# Reading mutations in a nanobody against a Brassica cretica FBD domain

How can one binder satisfy a surface where aromatic and aliphatic side chains sit among charged ones? It must cover the greasy groups without stranding polar groups that give up water. A site spanning strand, loop and helix on an FBD domain-containing protein from Brassica cretica poses this problem to a 121-residue nanobody.

Target sequence: MSHLEIFEWRHYNGTDQEREAAKYILGNASCLKKASFYSKSARKRDILKELESVARGSKTCMLVFE

Starting nanobody: QVQLQESGGGLVQAGGSLRLSCAASRSDFRILIANWYRQPPGMQRELVATIPSDGTTFYADSVKGRFTISRDRARNTVYLQMNSLKPEDTGVYYCNALLRNLLTGYAEMYWGQGTQVTVSS

This is the structural model for those sequences.
């Protein structure tokens, strides 16, 4: 994780398991420049809010949600 | 086409041990974060242990000190060593993991099919 600069997650649905994994990655990837989450969920707006609230180990990380 | 495959379940006497394995079916996928869940008879699936890519493992209180999650990076495999087994540990054990496709760079969460663990008294 400490060397990861680009991270992309396909079919992110925001389940409890997925949210915990996302929290771990965003919080511990200190070199991360971009994190992309792709979602087809009907809950996309809620999922985006949840992701935006996650603490980031990299303050310059760009969060992309599509 | 990638799958998570659990193995190592079975019937064991109380106090005994089992080691569960979870592997990705394709070498071009890397296990990043893996979880073991279990579903006791008639109950909801519950988290047992988590191994992150690096950092601290996590254990449910009910298994601390008895179960150990580990990984073999060369075999791309995650293990759950279960010692001092009790009848209440009976259930279907599921591997759940975030896999990164090394060719495309994308990650996605997968579930295995489950492996039965039965602990008799």
């Amino acid at each position: 994780m400490s060397h990861l600069e680009i991270f992309e997650w396909r079919h992110y649905n925001g389940t409890d398991q997925e949210r915990e994994a996302a929290k771990y990655i965003l919080g511990n990837a200190s070199c991360l420049k971009k994190a992309s989450f792709y979602s087809k969920s009907a809950r996309k707006r809620d999922i985006l809010k949840e992701l935006e609230s996650v603490a980031r180990g990299s303050k310059t990380c760009m969060l992309v949600f599509e | 086409q990638v799958q998570l495959q659990e193995s190592g379940g079975g019937l064991v006497q109380a106090g005994g041990s089992l080691r569960l394995s979870c592997a990705a079916s394709r070498s071009d996928f890397r296990i990043l974060i893996a979880n073991w869940y279990r579903q006791p008879p008639g109950m909801q699936r519950e988290l047992v242990a988590t191994i992150p890519s690096d950092g601290t493992t996590f254990y449910a209180d009910s298994v601390k000190g008895r179960f150990t999650i580990s990984r073999d990076r060369a075999r791309n495999t995650v293990y759950l060593q279960m010692n001092s087994l009790k009848p209440e540990d009976t259930g279907v054990y599921y591997c759940n993991a975030l896999l990164r496709n090394l060719l495309t760079g994308y990650a996605e969460m997968y579930w295995g099919q489950g492996t039965q663990v039965t602990v008799s008294s």

Numbering runs sequentially along each chain, not by an antibody scheme. Every structure here, and every effect of a mutation, is inferred by computation rather than measured.

At the start, the binder's CDR3 loop lies along the target strand around Glu8, while CDR1 and CDR2 meet the helix bearing target Tyr24. Each mutant is compared with the parent, the best design so far.

## 1. L32D, Y106K, A107E and E108L

What happens when L32D in CDR1 joins Y106K, A107E and E108L in CDR3?

Predicted affinity decreases, and no reliable pose emerges. In the parent, binder Tyr106 and Glu108 hydrogen-bond to target Glu8 and His11, Ala107 rests on target Phe7, and Leu32 only grazes it. Rearranging charge here may disrupt that fit, but no single mutation can be blamed.

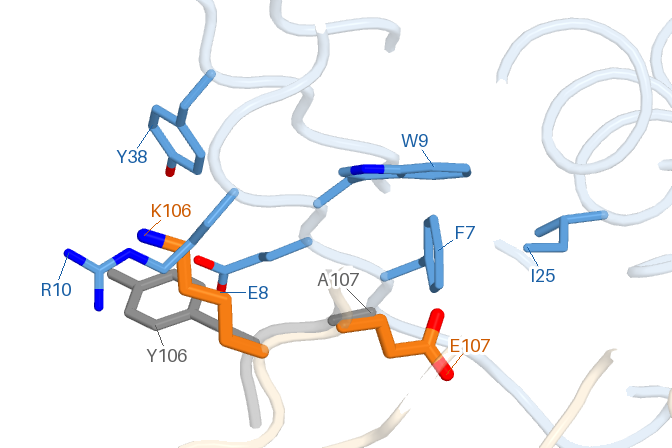
A107E and Y106K overlaid on the parent's pose near target Phe7, Glu8, Trp9 and Arg10, with old side chains gray, new ones orange and target residues blue. Dashes in these pictures mark polar contacts in a single prediction; some don't hold up in repeat predictions, and the text doesn't count them.

## 2. R100F

How does R100F in CDR3 fare alone?

The calculation disfavors it. Binder Arg100 only brushes target Leu4 and Ile6. Phenylalanine might seem suited to such greasy neighbors, but the mutant has no dependable pose, so contacts cannot explain the result.

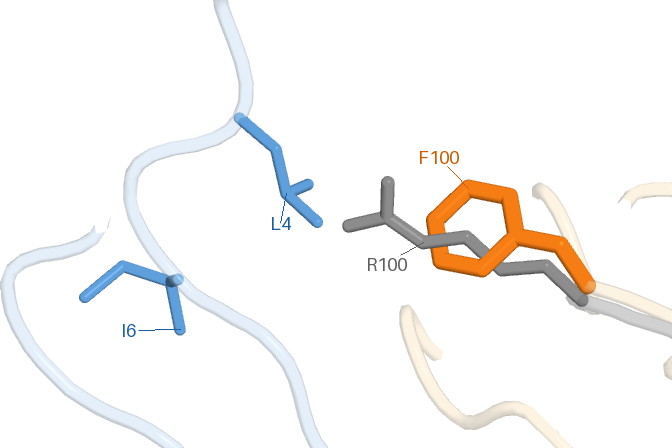
R100F overlaid on the parent's pose beside target Leu4 and Ile6.

## 3. D54N, F58K, R100F and E108D

What if R100F and E108D in CDR3 accompany D54N and F58K in CDR2?

Predicted affinity increases, and this mutant becomes the parent. The pose shifts: binder Phe100 packs against target Leu4 and Phe7, and binder Ile33 moves from target Tyr24 and Ile25 toward Gln17 and Glu18.

Binder Asp108 keeps the hydrogen bond to target His11, Asn54 touches target Tyr24 without aspartate's hydrogen bonds, and position 58 still has no stable contact. Covering nonpolar surface may help, but the credit belongs to the set.

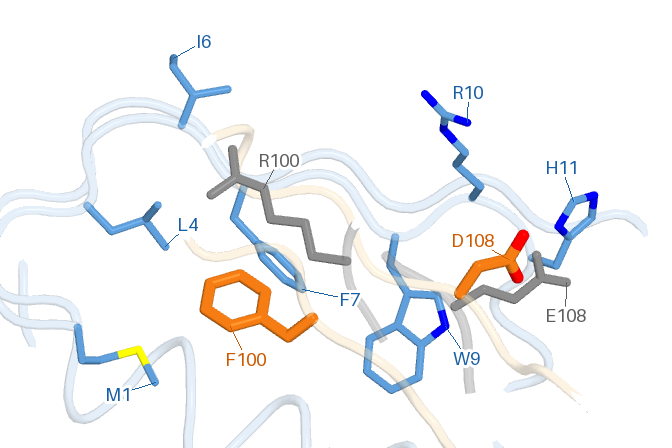
E108D and R100F with target Leu4, Phe7, Arg10 and His11.

## 4. L98T

What does the smaller, more polar side chain of L98T do in CDR3?

It is predicted to be helpful and is kept. Binder Thr98 lies against target Trp9 as leucine did, and binder Pro52 gains contact with target Gln17. Less bulk may let the neighboring loops settle closer.

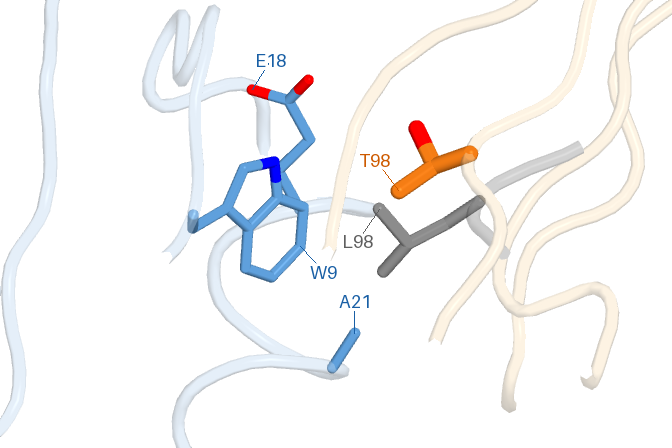
L98T beside target Trp9, Glu18 and Ala21.

## 5. I33Y

How does CDR1 respond to the ring introduced by I33Y?

The change is computed to be unfavorable. Binder Tyr33 retains isoleucine's contacts with target Trp9, Gln17 and Glu18 and adds Ala21, while binder Asn35 gains a hydrogen bond to Gln17. However, binder Pro52 leaves Gln17 and Asp108 leaves target Arg10, suggesting that the ring displaces other packing.

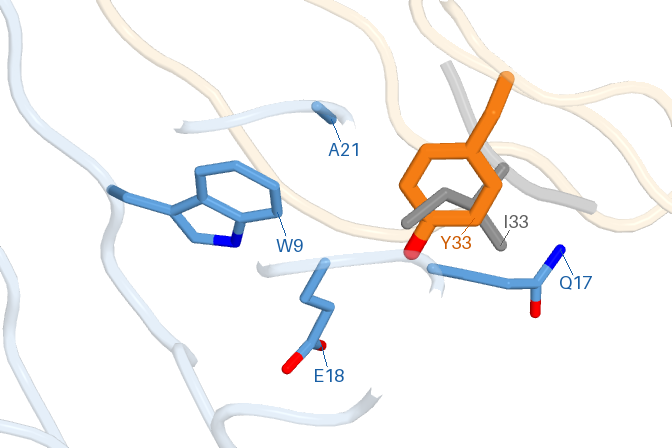
I33Y among target Trp9, Gln17, Glu18 and Ala21.

## 6. L32V, P52S, G105F and Y106A

What follows from L32V in CDR1, P52S in CDR2, and G105F and Y106A in CDR3?

Predicted affinity decreases sharply, leaving no trustworthy pose. Binder Leu32 is peripheral in the parent, but Pro52 touches target Gln17, Gly105 pairs its backbone with target Glu8, and Tyr106 covers Glu8 and Arg10. Any of these contacts could be at stake.

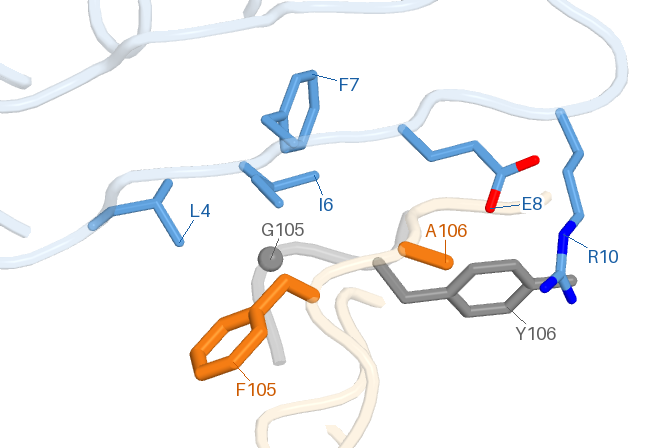
G105F and Y106A near target Ile6, Phe7, Glu8 and Arg10.

## 7. T104W

What comes of enlarging a CDR3 side chain with T104W?

It is predicted to be harmless but no help, so the parent stays. Binder Thr104 skims target Leu4 and Ile6, and tryptophan merely skims Ile6, apparently burying little.

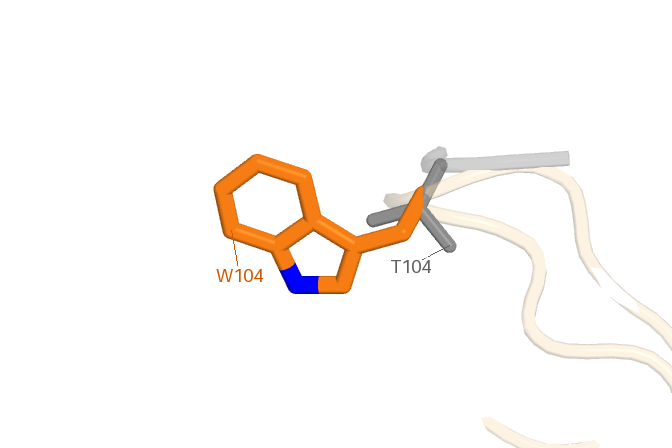
T104W, with no target residue close enough to draw.

## 8. D108E

Does the extra methylene of D108E matter in CDR3?

The calculation strongly disfavors it. Binder Asp108 packs against target Arg10 and hydrogen-bonds to His11, whereas the mutant cannot be placed reliably. Glutamate reached His11 in the starting design, so the shorter acid's advantage probably depends on the shifted pose.

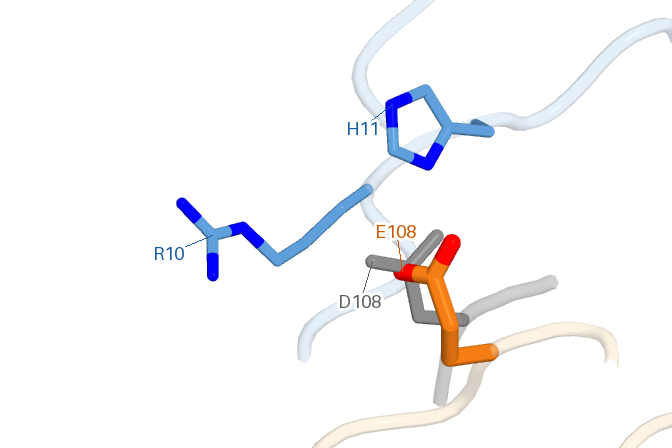
D108E beside target Arg10 and His11.

## 9. L102R

What is the effect of adding charge to CDR3 with L102R?

Predicted affinity increases, and the mutation is carried forward. Leucine and arginine alike hardly reach target Leu4, so the contacts do not explain the gain.

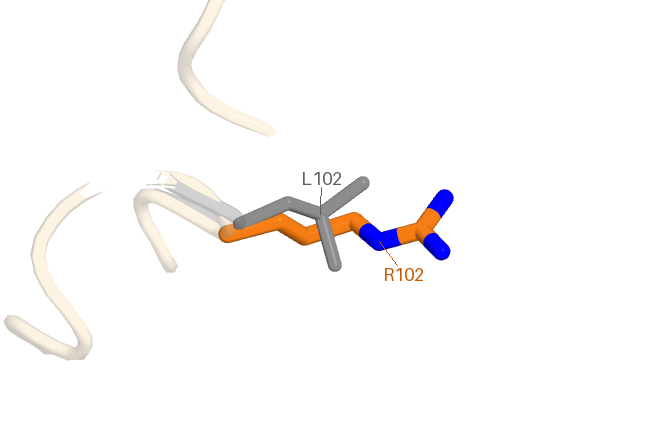
L102R, with no target residue near enough to show.

## 10. I33Y

How does I33Y fare with binder Arg102 in place?

It is predicted to be harmful. Binder Tyr33 adds target Trp9 to isoleucine's contacts with Gln17 and Glu18. Binder Asn35 again bonds to Gln17 as Pro52 loses it, seemingly a poor trade.

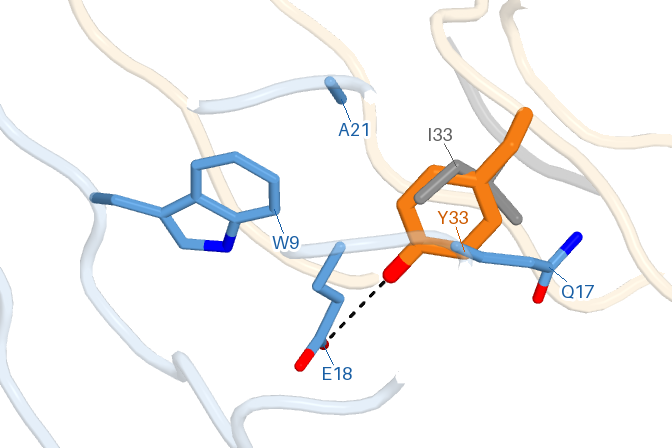
I33Y near target Trp9, Gln17, Glu18 and Ala21.

## 11. G105Y

What happens when G105Y gives a CDR3 glycine a side chain?

The result is computed to be very unfavorable, with no credible pose. Binder Gly105 makes a backbone hydrogen bond to target Glu8. A ring may crowd the strand or forbid a bend that glycine allows, which also fits the earlier mutant containing G105F.

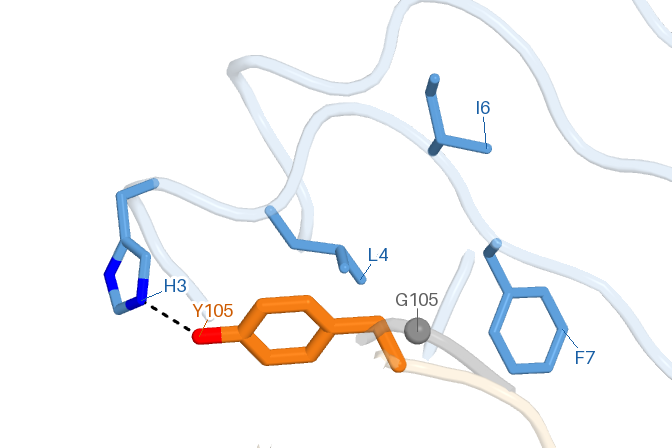
G105Y near target His3, Leu4, Ile6 and Phe7.

## 12. D108L

How does the nonpolar replacement D108L fare in CDR3?

Predicted affinity decreases greatly, and the pose becomes uncertain. Leucine branches like aspartate but cannot reproduce its hydrogen bond to target His11 or offer negative charge near Arg10. Together with D108E, this suggests that both polarity and length matter.

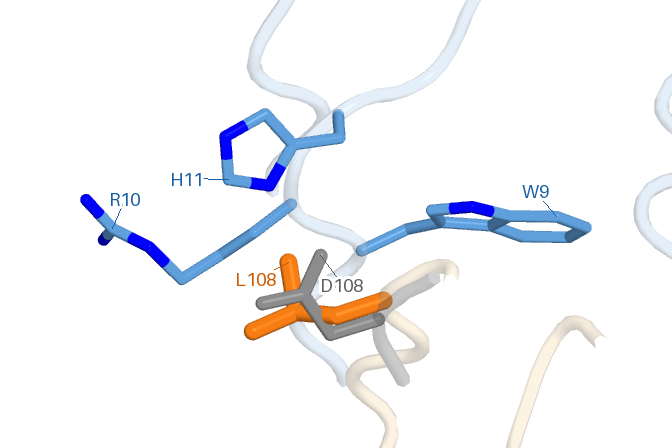
D108L overlaid on the parent's pose by target Trp9, Arg10 and His11.

## 13. F100Y

What difference does the hydroxyl of F100Y make in CDR3?

It is strongly disfavored by the calculation. Binder Tyr100 keeps target Phe7 but loses Leu4, and new contacts from binder Leu32 to target Trp9 and Ile25 do not compensate. The hydroxyl probably fits badly in this nonpolar patch.

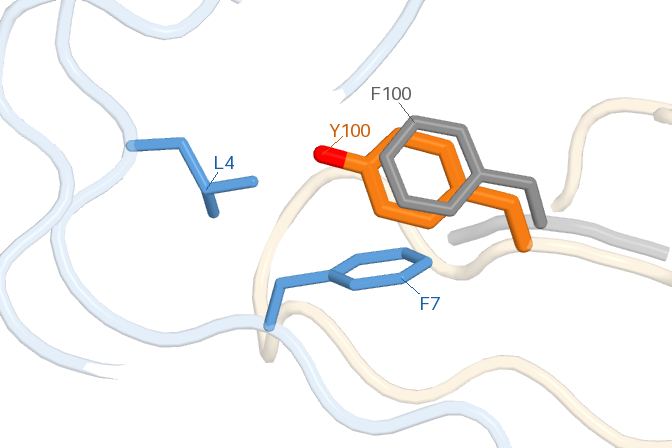
F100Y beside target Leu4 and Phe7.

## 14. S53L

What does S53L do in CDR2?

The calculation favors it, and it joins the parent. Binder Ser53 scarcely reaches target Ala21, whereas leucine packs against both Ala21 and Tyr24. The longer, greasier side chain likely covers exposed helix surface.

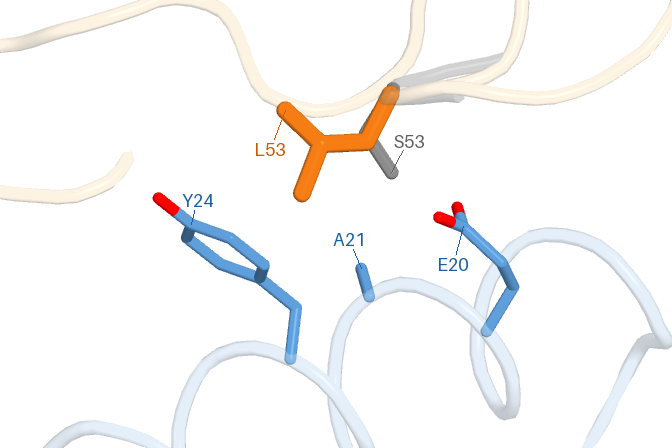
S53L with target Glu20, Ala21 and Tyr24.

## 15. I33Y

What does I33Y do alongside binder Leu53?

Predicted affinity decreases. Binder Tyr33 holds target Trp9, Gln17 and Glu18 but gives up Ala21, which binder Leu32 now touches. Hydrogen bonds form from binder Asn35 to Gln17 and Leu53 to target Glu20, yet Pro52 again leaves Gln17. Extra hydrogen bonds need not mean a better fit.

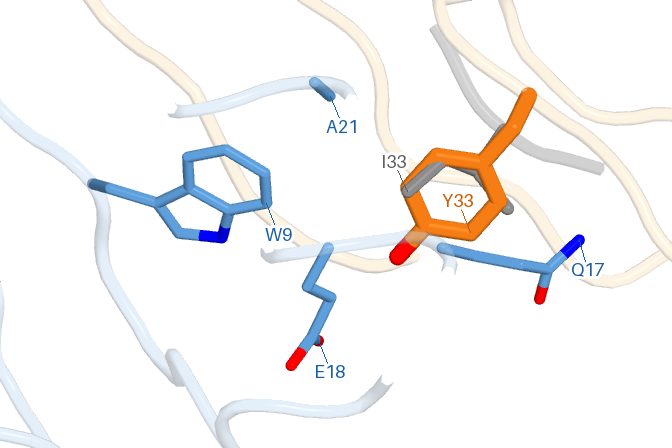
I33Y with target Trp9, Gln17, Glu18 and Ala21.

## 16. N54D, T98S, L103I and Y106L

How does N54D in CDR2 combine with T98S, L103I and Y106L in CDR3?

The set is computed to be neutral and is not kept. Binder Leu106 covers target Glu8 and Arg10 as tyrosine did, and position 54 still hydrogen-bonds to target Glu20, now through backbone. Binder Ser98 loosens from target Trp9, and position 103 stays marginal to target Leu4. Small gains and losses may cancel.

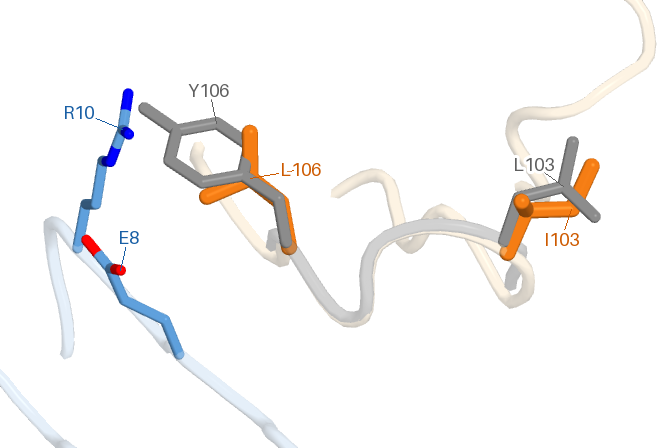
Y106L and L103I, with target Glu8 and Arg10.

## 17. K58L

Does removing a CDR2 charge with K58L matter?

Predicted affinity is essentially unchanged, and the parent stands. Both side chains only graze target Gln17, probably too lightly for their chemistry to count.

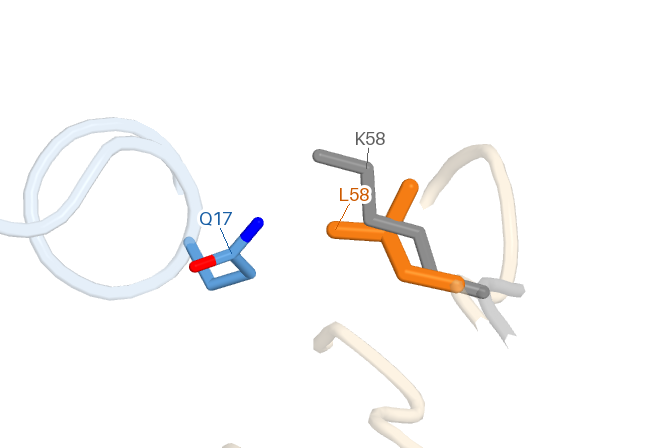
K58L near target Gln17.

## 18. T98L

What happens when T98L restores the original CDR3 leucine?

The reversal is predicted to be harmful. Either residue touches target Trp9, but with leucine, binder Ile33 loses that ring, although Phe100 gains target Ile25. A compact side chain seems to share this space better.

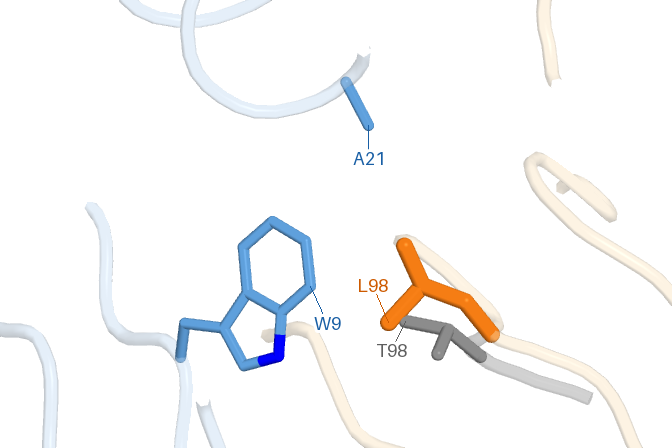
T98L beside target Trp9 and Ala21.

## 19. A107G

What does deleting a methyl group with A107G do in CDR3?

The calculation disfavors it. Binder Gly107 preserves the backbone hydrogen bonds to target Glu8 and Arg10 but loses alanine's packing against Phe7 and Trp9. The methyl likely fills a small aromatic niche.

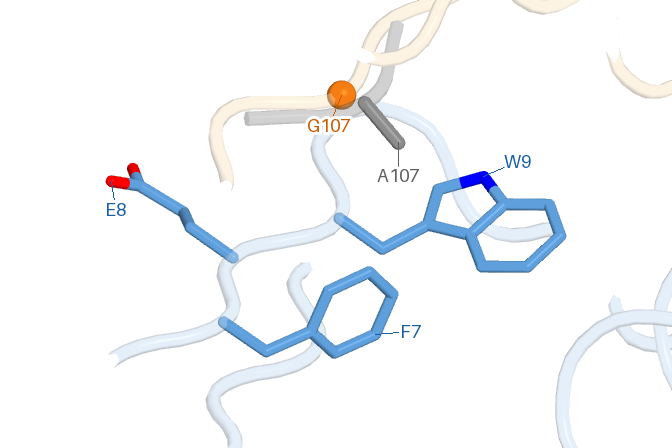
A107G next to target Phe7, Glu8 and Trp9.

## What this target wants

The best design is mutant 14, which carries S53L, D54N, F58K, L98T, R100F, L102R and E108D. Its predicted affinity is far above that of the start, and its interface is modelled with confidence.

Final nanobody: QVQLQESGGGLVQAGGSLRLSCAASRSDFRILIANWYRQPPGMQRELVATIPLNGTTKYADSVKGRFTISRDRARNTVYLQMNSLKPEDTGVYYCNATLFNRLTGYADMYWGQGTQVTVSS

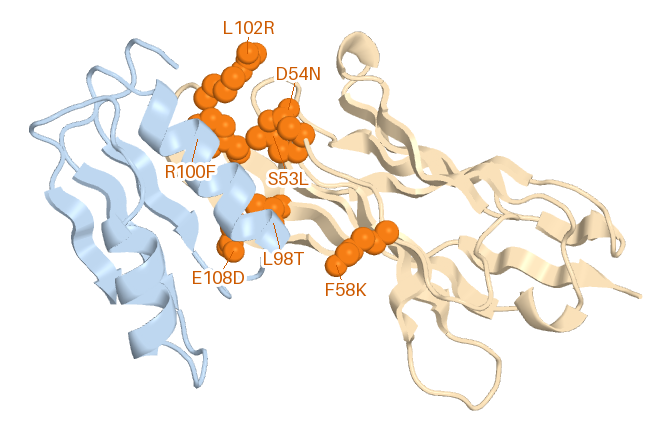
The final complex, with the target pale blue, the binder pale orange and side chains that differ from the start as orange spheres.

Along the target strand, the predictions favor backbone pairing with Glu8 and Arg10 through binder Gly105 and Ala107, whose methyl meets target Phe7 and Trp9. In this pose they favor Phe100 against target Leu4 and Phe7, a compact Thr98 on target Trp9, and a short acid, Asp108, at target Arg10 and His11. Binder position 106 supplies packing, apparently from either tyrosine or leucine.

On the helix, they favor aliphatic side chains: binder Ile33 against target Gln17, Glu18 and Ala21, and Leu53 against Ala21 and Tyr24. Binder Thr50 and Pro52 rest on target Gln17, and Asn54 bonds to target Glu20. Binder Arg102 is preferred for unclear reasons, while the changes tried at 58 and 104 alone matter little.

The predictions argue against tyrosine at binder positions 33, 100 and 105, leucine at 98, glycine at 107, and glutamate or leucine at 108.